# Helices against loops and arginines: a minibinder for sirohydrochlorin ferrochelatase

A polar protein surface already has a partner in water, and a binder must replace the hydrogen bonds that it displaces. This was the problem posed by a site on sirohydrochlorin ferrochelatase from Micromonosporaceae, where loops rich in glycine and serine lay among arginines and scattered nonpolar side chains.

Target sequence: MTGVPPSPSTGAATGGPDGSPPVLLAVAHGTRSATGQAQIRDLVDRVARRRPDLDVRLAYVDVQEPRVGAAIRGVRAVVVPLLLSAGYHVRVDIAEAVAANDAVAAAPLGPDPVLTRSLRDRIGDADAVVLAAAGSSDPAWRADVAAVAARLGAHVAYASGAERRVPDVVAELRERGARRITVAAYLLADGLFYRSLHRAGADVVTPPLCADPAVVDLVLVRYRDLTTAPSRL

Starting minibinder, 78 residues: GAPSEALLAELEDQLRSLFDLLVKPEDYHVVERVVGEVMAEARARPELNSEQAHDFALDTFNAKMAVERARLARERGE

Modelled complex:
Amino acid sequence: MTGVPPSPSTGAATGGPDGSPPVLLAVAHGTRSATGQAQIRDLVDRVARRRPDLDVRLAYVDVQEPRVGAAIRGVRAVVVPLLLSAGYHVRVDIAEAVAANDAVAAAPLGPDPVLTRSLRDRIGDADAVVLAAAGSSDPAWRADVAAVAARLGAHVAYASGAERRVPDVVAELRERGARRITVAAYLLADGLFYRSLHRAGADVVTPPLCADPAVVDLVLVRYRDLTTAPSRL
Amino acid sequence: GAPSEALLAELEDQLRSLFDLLVKPEDYHVVERVVGEVMAEARARPELNSEQAHDFALDTFNAKMAVERARLARERGE
Repeated sequence: MTGVPPSPSTGAATGGPDGSPPVLLAVAHGTRSATGQAQIRDLVDRVARRRPDLDVRLAYVDVQEPRVGAAIRGVRAVVVPLLLSAGYHVRVDIAEAVAANDAVAAAPLGPDPVLTRSLRDRIGDADAVVLAAAGSSDPAWRADVAAVAARLGAHVAYASGAERRVPDVVAELRERGARRITVAAYLLADGLFYRSLHRAGADVVTPPLCADPAVVDLVLVRYRDLTTAPSRL
Repeated sequence: GAPSEALLAELEDQLRSLFDLLVKPEDYHVVERVVGEVMAEARARPELNSEQAHDFALDTFNAKMAVERARLARERGE
């Protein structure tokens, strides 16, 4: 139709020259937390076990190796970002890697009702809930976080930004008489922010979302959304 | 005791990860400077334990970014 090329990512939606399905390339941000590293590897291992017919691989945007740009070379892939949101820089890095290769990128894991349900199921018997999220200047992200909080009846708090820090919100709720406060951690895996939630004065901190088996299914949904082959069974 | 260099590296990486979520590309140089300032100030506080250094760094980062957002808004509204 035009001289503007379509997204080159469209070429990875079908099987390879030998009929094999595209690689599921899970892409995490990367972390120095050994616990967080293990949690992400375990999530990816569980995805591989659920679909043993797929070549499932793990790469990173930063901090850890292999980087997405290296892992994607010579590989027909669907990239599944293991992210609740992606900042501008991360989105560009993934888009550039995909555009230069025989690959497409799926939407990040969040926002999604699966994640909201996972948090709801883990809140337990609380009289106040704080939804703890990474900060962002992106208004769409803040709107998404606010929507999750509304569905949970939770108060929003962030790791950063000028407003509403997690310990401050917890302290305010205590002052108003809350006795069983749960921090619903809107975080995929361990890291310094996740660990800091345990010092915020709440009674419970929910586990990172990657622990929920439903997240395995969500990763596979993102992969399937970009393939033309019917899901087996 | 004082935070290890390993913890300080993890903290710096965490702040850099947050900056990709917090700012537009044209403002990356502001965040790079702020992260550098925060890490210098955290290193200047050897009396803080690891948990205190983490909380200090996040509080300081947030405070500095609030000042920078106000400055940028003023510049762009003029």

All structures and binding outcomes described here were predicted by a model, and none was measured. A script chose the swaps, applying each set to the best design so far, called the working design.

## Helix 1 and the target's R32 loop

In the starting complex, the binder's first helix ran across the site. Its E10 and D13 formed salt bridges with target R195 and R32 respectively, while its D20, L21 and L22 met the target's loops. Helix 2 rested against target Y88 and H89, and helix 3 presented acidic side chains to target R165 and R199.

The first design swapped L to F at position 7, D to K at 13 and D to E at 59. The modelled interface deteriorated sharply. Binder L7 had only grazed target L192, whereas D13 and D59 had paired with target R32 and R165. Lysine put a positive charge where R32 had met a negative one, a plausible source of repulsion, but the model could not place this binder reliably enough to show new contacts.

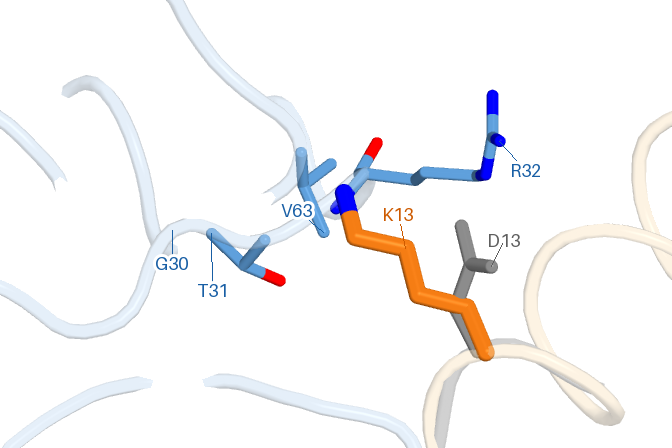
D to K at position 13, overlaid on the earlier pose, with the old side chain gray, the new one orange and target residues, including R32 and V63, blue. These views use one predicted model apiece and draw its polar contacts as dashes; the text goes by what most predictions agree on, which may be fewer bonds.

Swapping D to F at position 13, D to S at 20 and Y to L at 28 made binding far less likely, by the model. No dependable pose emerged. Besides removing the charge facing target R32, the swaps altered binder Y28, which had leaned on target H89, and D20, which had hydrogen-bonded to the backbone of target H89 and V90. A short, neutral serine probably could not replace that carboxylate.

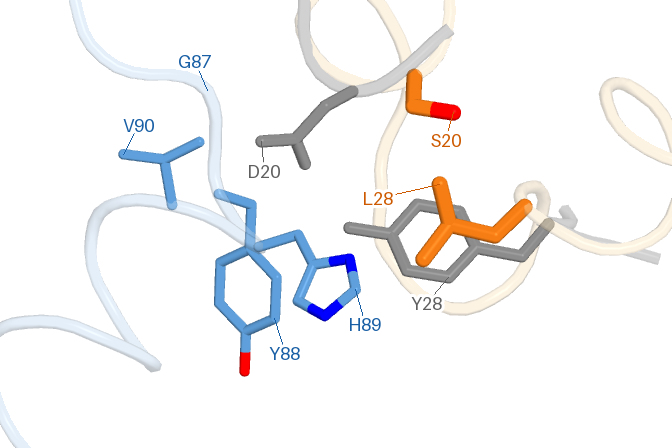
D to S at position 20 and Y to L at 28, overlaid on the earlier pose beside target G87 through V90.

With D to P at position 13 and V to I at 23, the modelled interface deteriorated severely. Binder V23 had scarcely reached target S137, so position 13 was the likelier cause, although the new pose was too uncertain to tell. Proline could not form the salt bridge with target R32 and, lacking a backbone NH, may also have disturbed the helix.

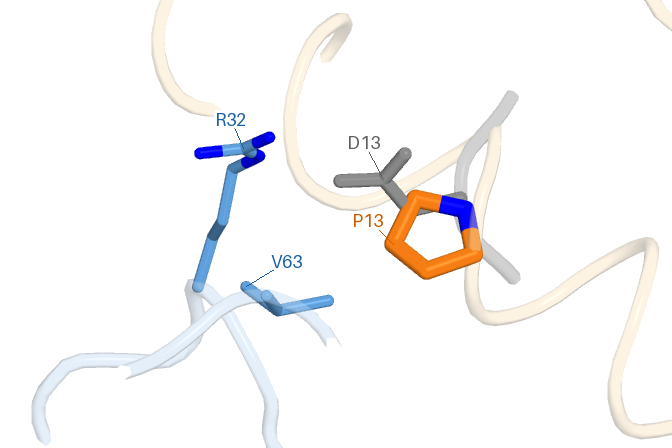
D to P at position 13, near target R32 and V63.

The next design combined E to W at position 10, D to R at 13 and D to M at 20, and was much less likely to bind, by the model. It gave up the carboxylates that had engaged target R195, R32 and the backbone around H89. With no trustworthy placement, the effects of these losses could not be separated.

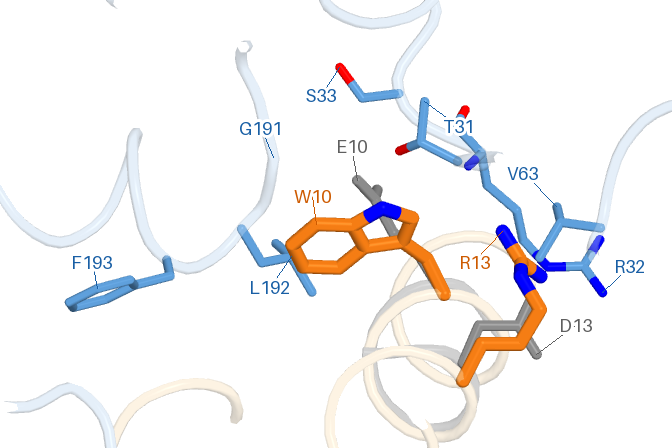
E to W at position 10 and D to R at 13, overlaid on the earlier pose near target R32, V63 and L192.

Swaps of E to H at position 10 and L to T at 22 brought a large deterioration in the modelled interface. Histidine, usually uncharged, was probably a poor partner for target R195, and threonine offered less surface than the leucine that had covered target G135 and S136. The new contacts were unresolved, and the starting sequence remained the working design.

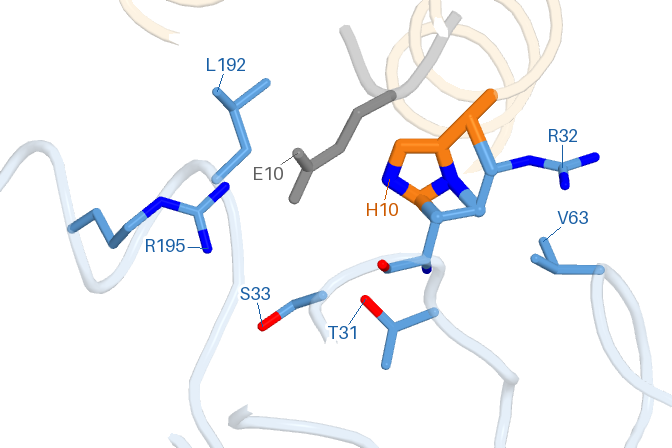
E to H at position 10, with target R32, L192 and R195.

## The target's S137 loop and the helix bearing R199

When L to N at position 22 was paired with H to Y at 54, the modelled interface improved. Binder L22 had lain against target G135 and S136 and bonded to S137 through its own backbone; N22 instead offered its side-chain amide to the backbone of target S137. At binder position 54, a hydrogen bond to target R199 gave way to packing against S196, while contact with L192 persisted. Either an amide suited to the polar loop or a larger ring against the helix could have helped. Both swaps were carried forward.

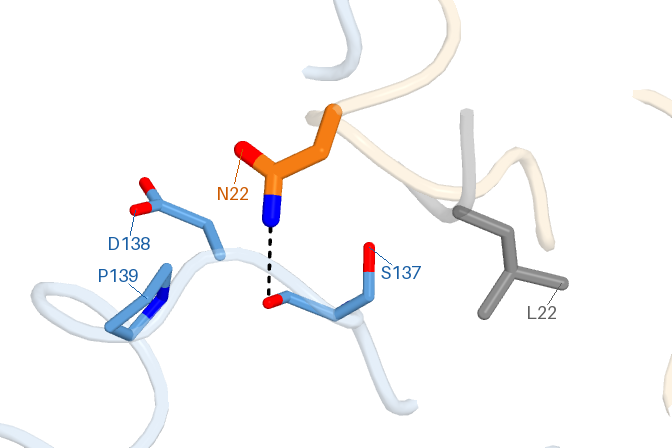
L to N at position 22 beside target S137, D138 and P139, with the old binder overlaid on the new pose.

A design with K to P at position 24 and E to D at 51 was more likely to bind, by the model, and became the working design. Binder K24 had made no lasting target contact, and P24 only brushed target S137. Binder D51 kept the salt bridge to target R199, while N22 lost its bond to the backbone of target S137. These contacts did not explain the gain, though proline may have stiffened the binder's loop.

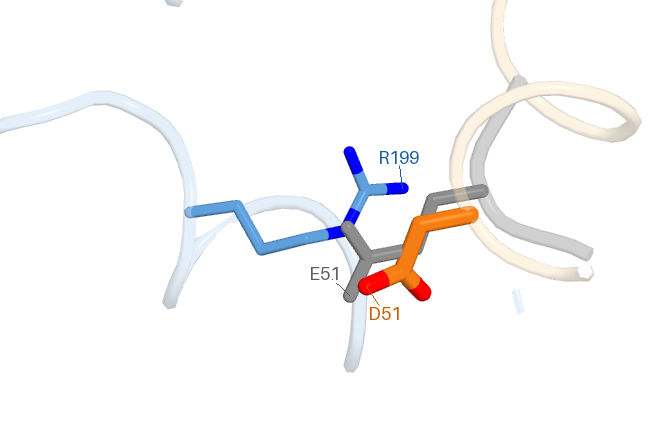
E to D at position 51, facing target R199.

Swapping L to Y at position 7 and N back to L at 22 left the modelled interface essentially unchanged. Binder Y7 made fuller contact with target L192, while L22 stayed against target S136 but lacked the hydrogen bonds that N22 had by then made with target S137 and S160. The effects may have cancelled, or both may have been small. Neither swap was kept.

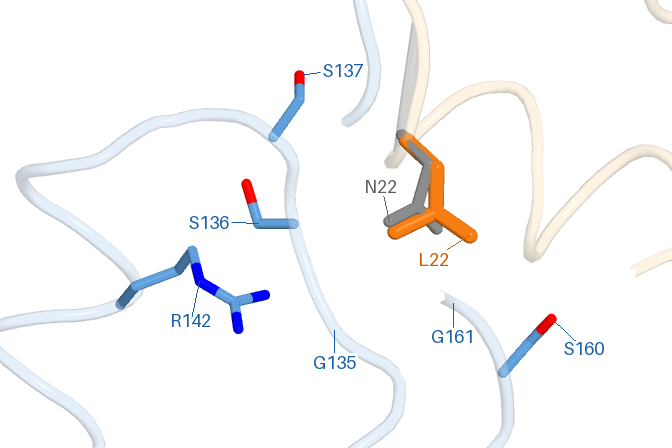
N to L at position 22, among target G135, S136, S137 and S160.

After swaps of L to H at position 21 and Y to I at 54, the modelled interface deteriorated greatly. Binder L21 had nestled against target S85 and A86, its backbone bonded to S136 and S137. Histidine touched target G87 instead and made neither bond. Binder I54 retained target L192 but lost S196, and binder Q14 and D20 lost bonds to the backbone of target F193 and Y88 respectively. Leucine may have helped seat the end of helix 1, although its role was not isolated.

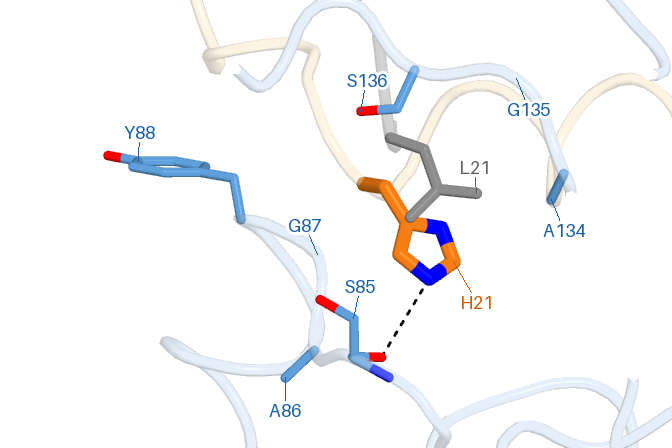
L to H at position 21, with target S85, A86, G87 and S136.

## The acidic face of helix 1 and the target's loop backbones

The design carrying E to W at position 10, D to Y at 13 and Y to F at 54 was far less likely to bind, by the model. No reliable arrangement of the complex was found. Position 54 lost only a hydroxyl, so suspicion fell mainly on the bulky, neutral rings that replaced the charged partners of target R195 and R32.

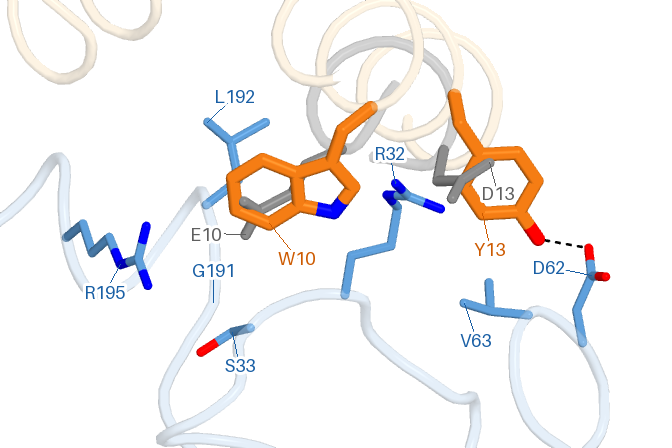
E to W at position 10 and D to Y at 13, near target R32, V63, L192 and R195.

With D to E at both positions 20 and 55, the modelled interface deteriorated. In the working design, D20 had hydrogen-bonded to the backbone of target Y88, H89 and V90, and to the H89 side chain. E20 made only glancing contact with target H89. Binder E55, meanwhile, kept its salt bridge to target R199 and added one to R165. The loss therefore seemed to lie at position 20, where an extra methylene could push the carboxylate out of register with the backbone NH groups.

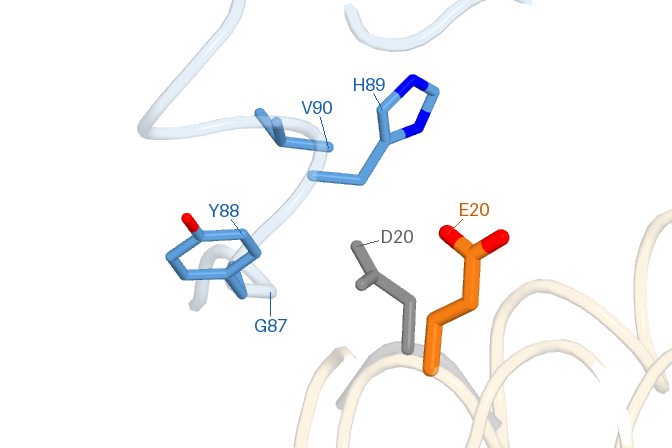
D to E at position 20, beside target G87, Y88, H89 and V90.

Swapping E to N at position 10, L to K at 18 and D to A at 55 caused a steep deterioration of the modelled interface. Acidic partners for target R195 and R199 disappeared, and a charge replaced the leucine that had fitted against target A134, A159 and S160. Burying lysine there would probably be costly, but the pose was too uncertain to check.

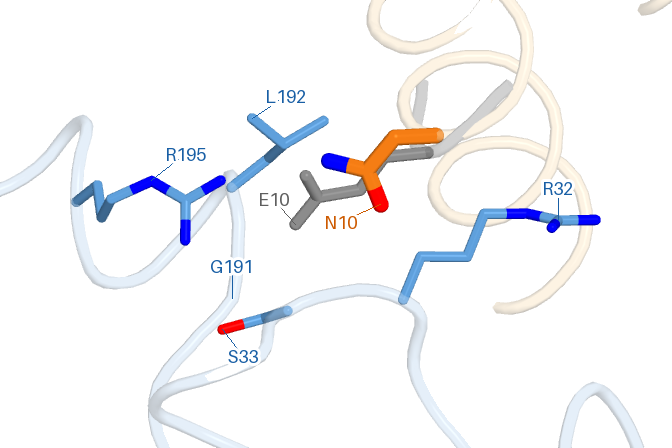
E to N at position 10, overlaid on the earlier pose near target R32, L192 and R195.

A combination of L to F at position 18, D to N at 20 and L to I at 58 was less likely to bind, by the model. Binder F18 exchanged target A134 for F193, I58 met target R165, and L21 slipped from target S85. Binder N20 still touched target H89 but made none of the aspartate's hydrogen bonds. Since asparagine and aspartate are similar in size, this suggested that the loop needed the carboxylate as well as the short reach.

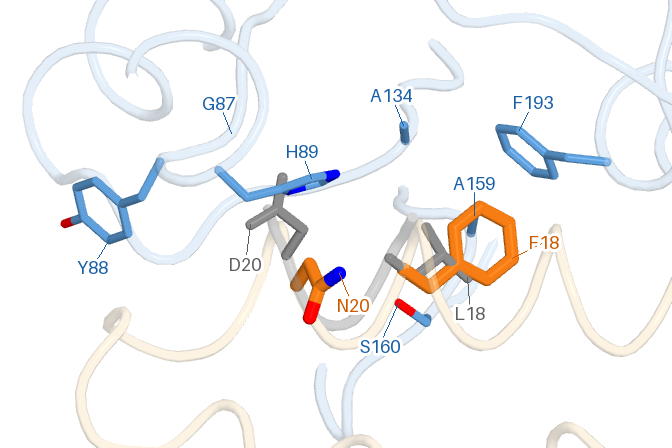
D to N at position 20 and L to F at 18, with target Y88, H89, A159, S160 and F193.

Next came N to S at position 22 with D to Q at 55, and the modelled interface deteriorated sharply. Binder S22 hydrogen-bonded to target S137 but no longer reached S136 or S160. Binder Q55 traded the salt bridge with target R199 for a hydrogen bond to R165. Elsewhere, binder D20 and L21 lost bonds to the backbone of target Y88 and S137 respectively. New contacts, including binder L21 against target G87, apparently did not compensate.

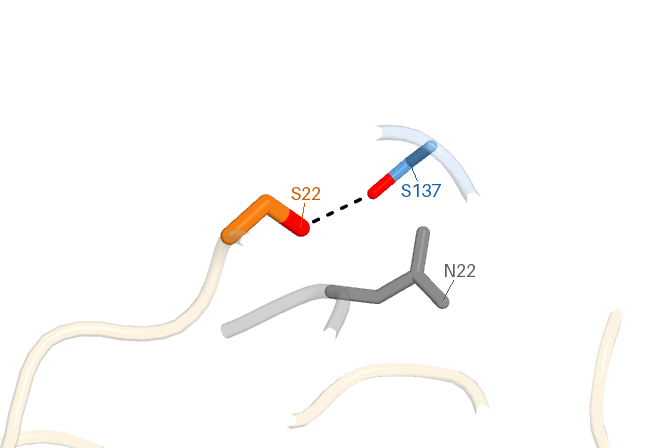
N to S at position 22 beside target S137, with the old binder overlaid on the new pose.

Swaps of L to F at position 11 and D to M at 13 made binding less likely, by the model. Binder F11 lay on target L192 as leucine had. M13 touched target R32 and V63 but could not form a salt bridge, and binder E10 also lost its bridge to target R195. Nonpolar contact seemed an incomplete substitute for charge pairing. The working design still held only the swaps at 22, 24, 51 and 54.

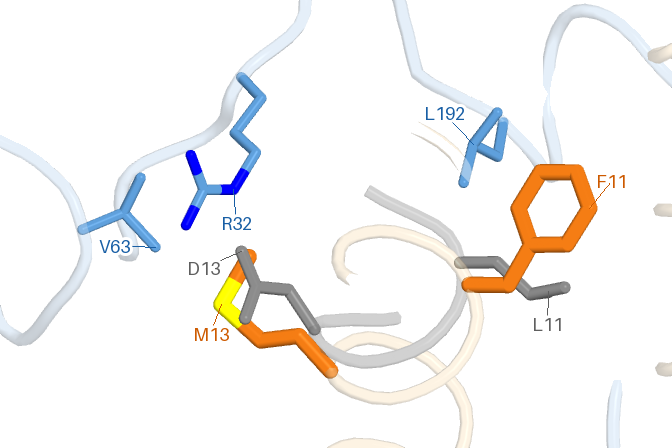
D to M at position 13 and L to F at 11, with target R32, V63 and L192.

## Target H29, R195 and the face of binder helix 3

With E to D at position 10, S to D at 17 and Y to E at 54, the modelled interface improved. Binder D10 kept its salt bridge to target R195 while withdrawing from S33 and L192. Binder D17 hydrogen-bonded to target H29, which serine had hardly reached. Binder E54 gave up target S196 but stayed against L192 and bridged to both R195 and R199. Elsewhere, binder N22 gained a bond to the backbone of target A134, while some bonds, including that from binder D20 to target V90, disappeared. Better charge complementarity was a plausible explanation, though no single swap could be credited. All three entered the working design.

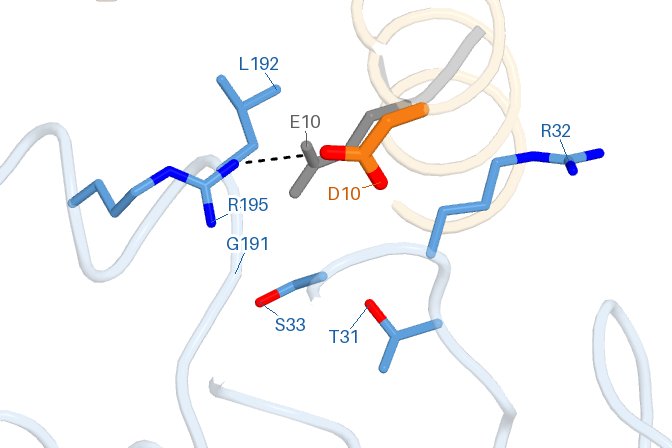
E to D at position 10, near target R32, S33, L192 and R195.

Returning E to Y at position 54 while swapping N to Q at 62 gave a design far less likely to bind, by the model. Tyrosine regained target S196 but forfeited the salt bridges to R195 and R199, and binder D10 lost its own bridge to R195. The longer Q62 bonded to the backbone of target G161 instead of to A159 and S160. Lost charge pairing and altered loop contacts may both have contributed, and neither swap was kept.

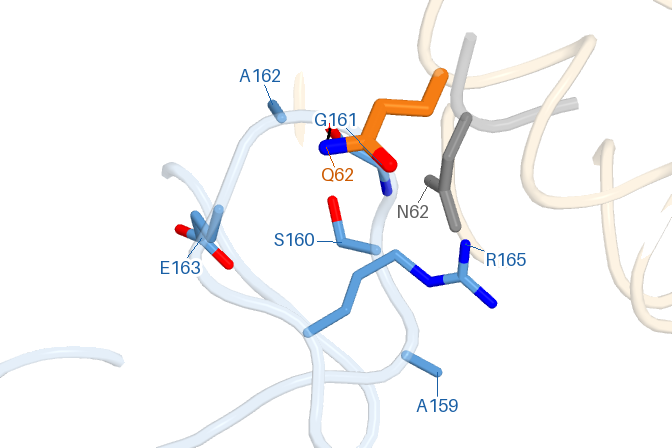
N to Q at position 62, with target A159, S160, G161 and R165.

## The whole interface

The best design overall carried E to D at position 10, S to D at 17, L to N at 22, K to P at 24, E to D at 51 and H to E at 54. By the model, it was far more likely to bind than the starting design, and its interface was predicted with confidence.

Final sequence: GAPSEALLADLEDQLRDLFDLNVPPEDYHVVERVVGEVMAEARARPELNSDQAEDFALDTFNAKMAVERARLARERGE

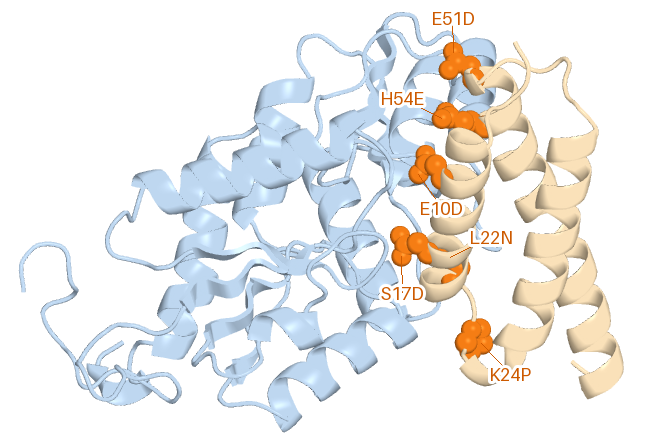
The final complex, with the target pale blue, the binder pale orange and side chains that differ from the start as orange spheres.

The predictions favored an acidic binder face, although every design changed several residues, so preferences at single positions remained inferences. Binder D13 paired with target R32, an acid at 10 with target R195, and acids at 51, 54 and 55 with target R199, with E54 also reaching R195. Binder D17 supplied a hydrogen bond to target H29. Position 20 appeared especially exacting: aspartate fitted the backbone of the target's H89 loop, whereas even glutamate and asparagine lost those bonds.

Around these charges, the favored design kept leucines at 11, 18 and 21 against target L192, A159 and the S85 loop, with asparagines at 22 and 62 bonding to exposed backbone and proline in the loop at 24. Leucine also appeared tolerable at 22. The predictions argued against neutralizing or reversing the acids at 10, 13, 20 and 55, putting proline within helix 1, or replacing the leucines at 18 and 21 with polar side chains.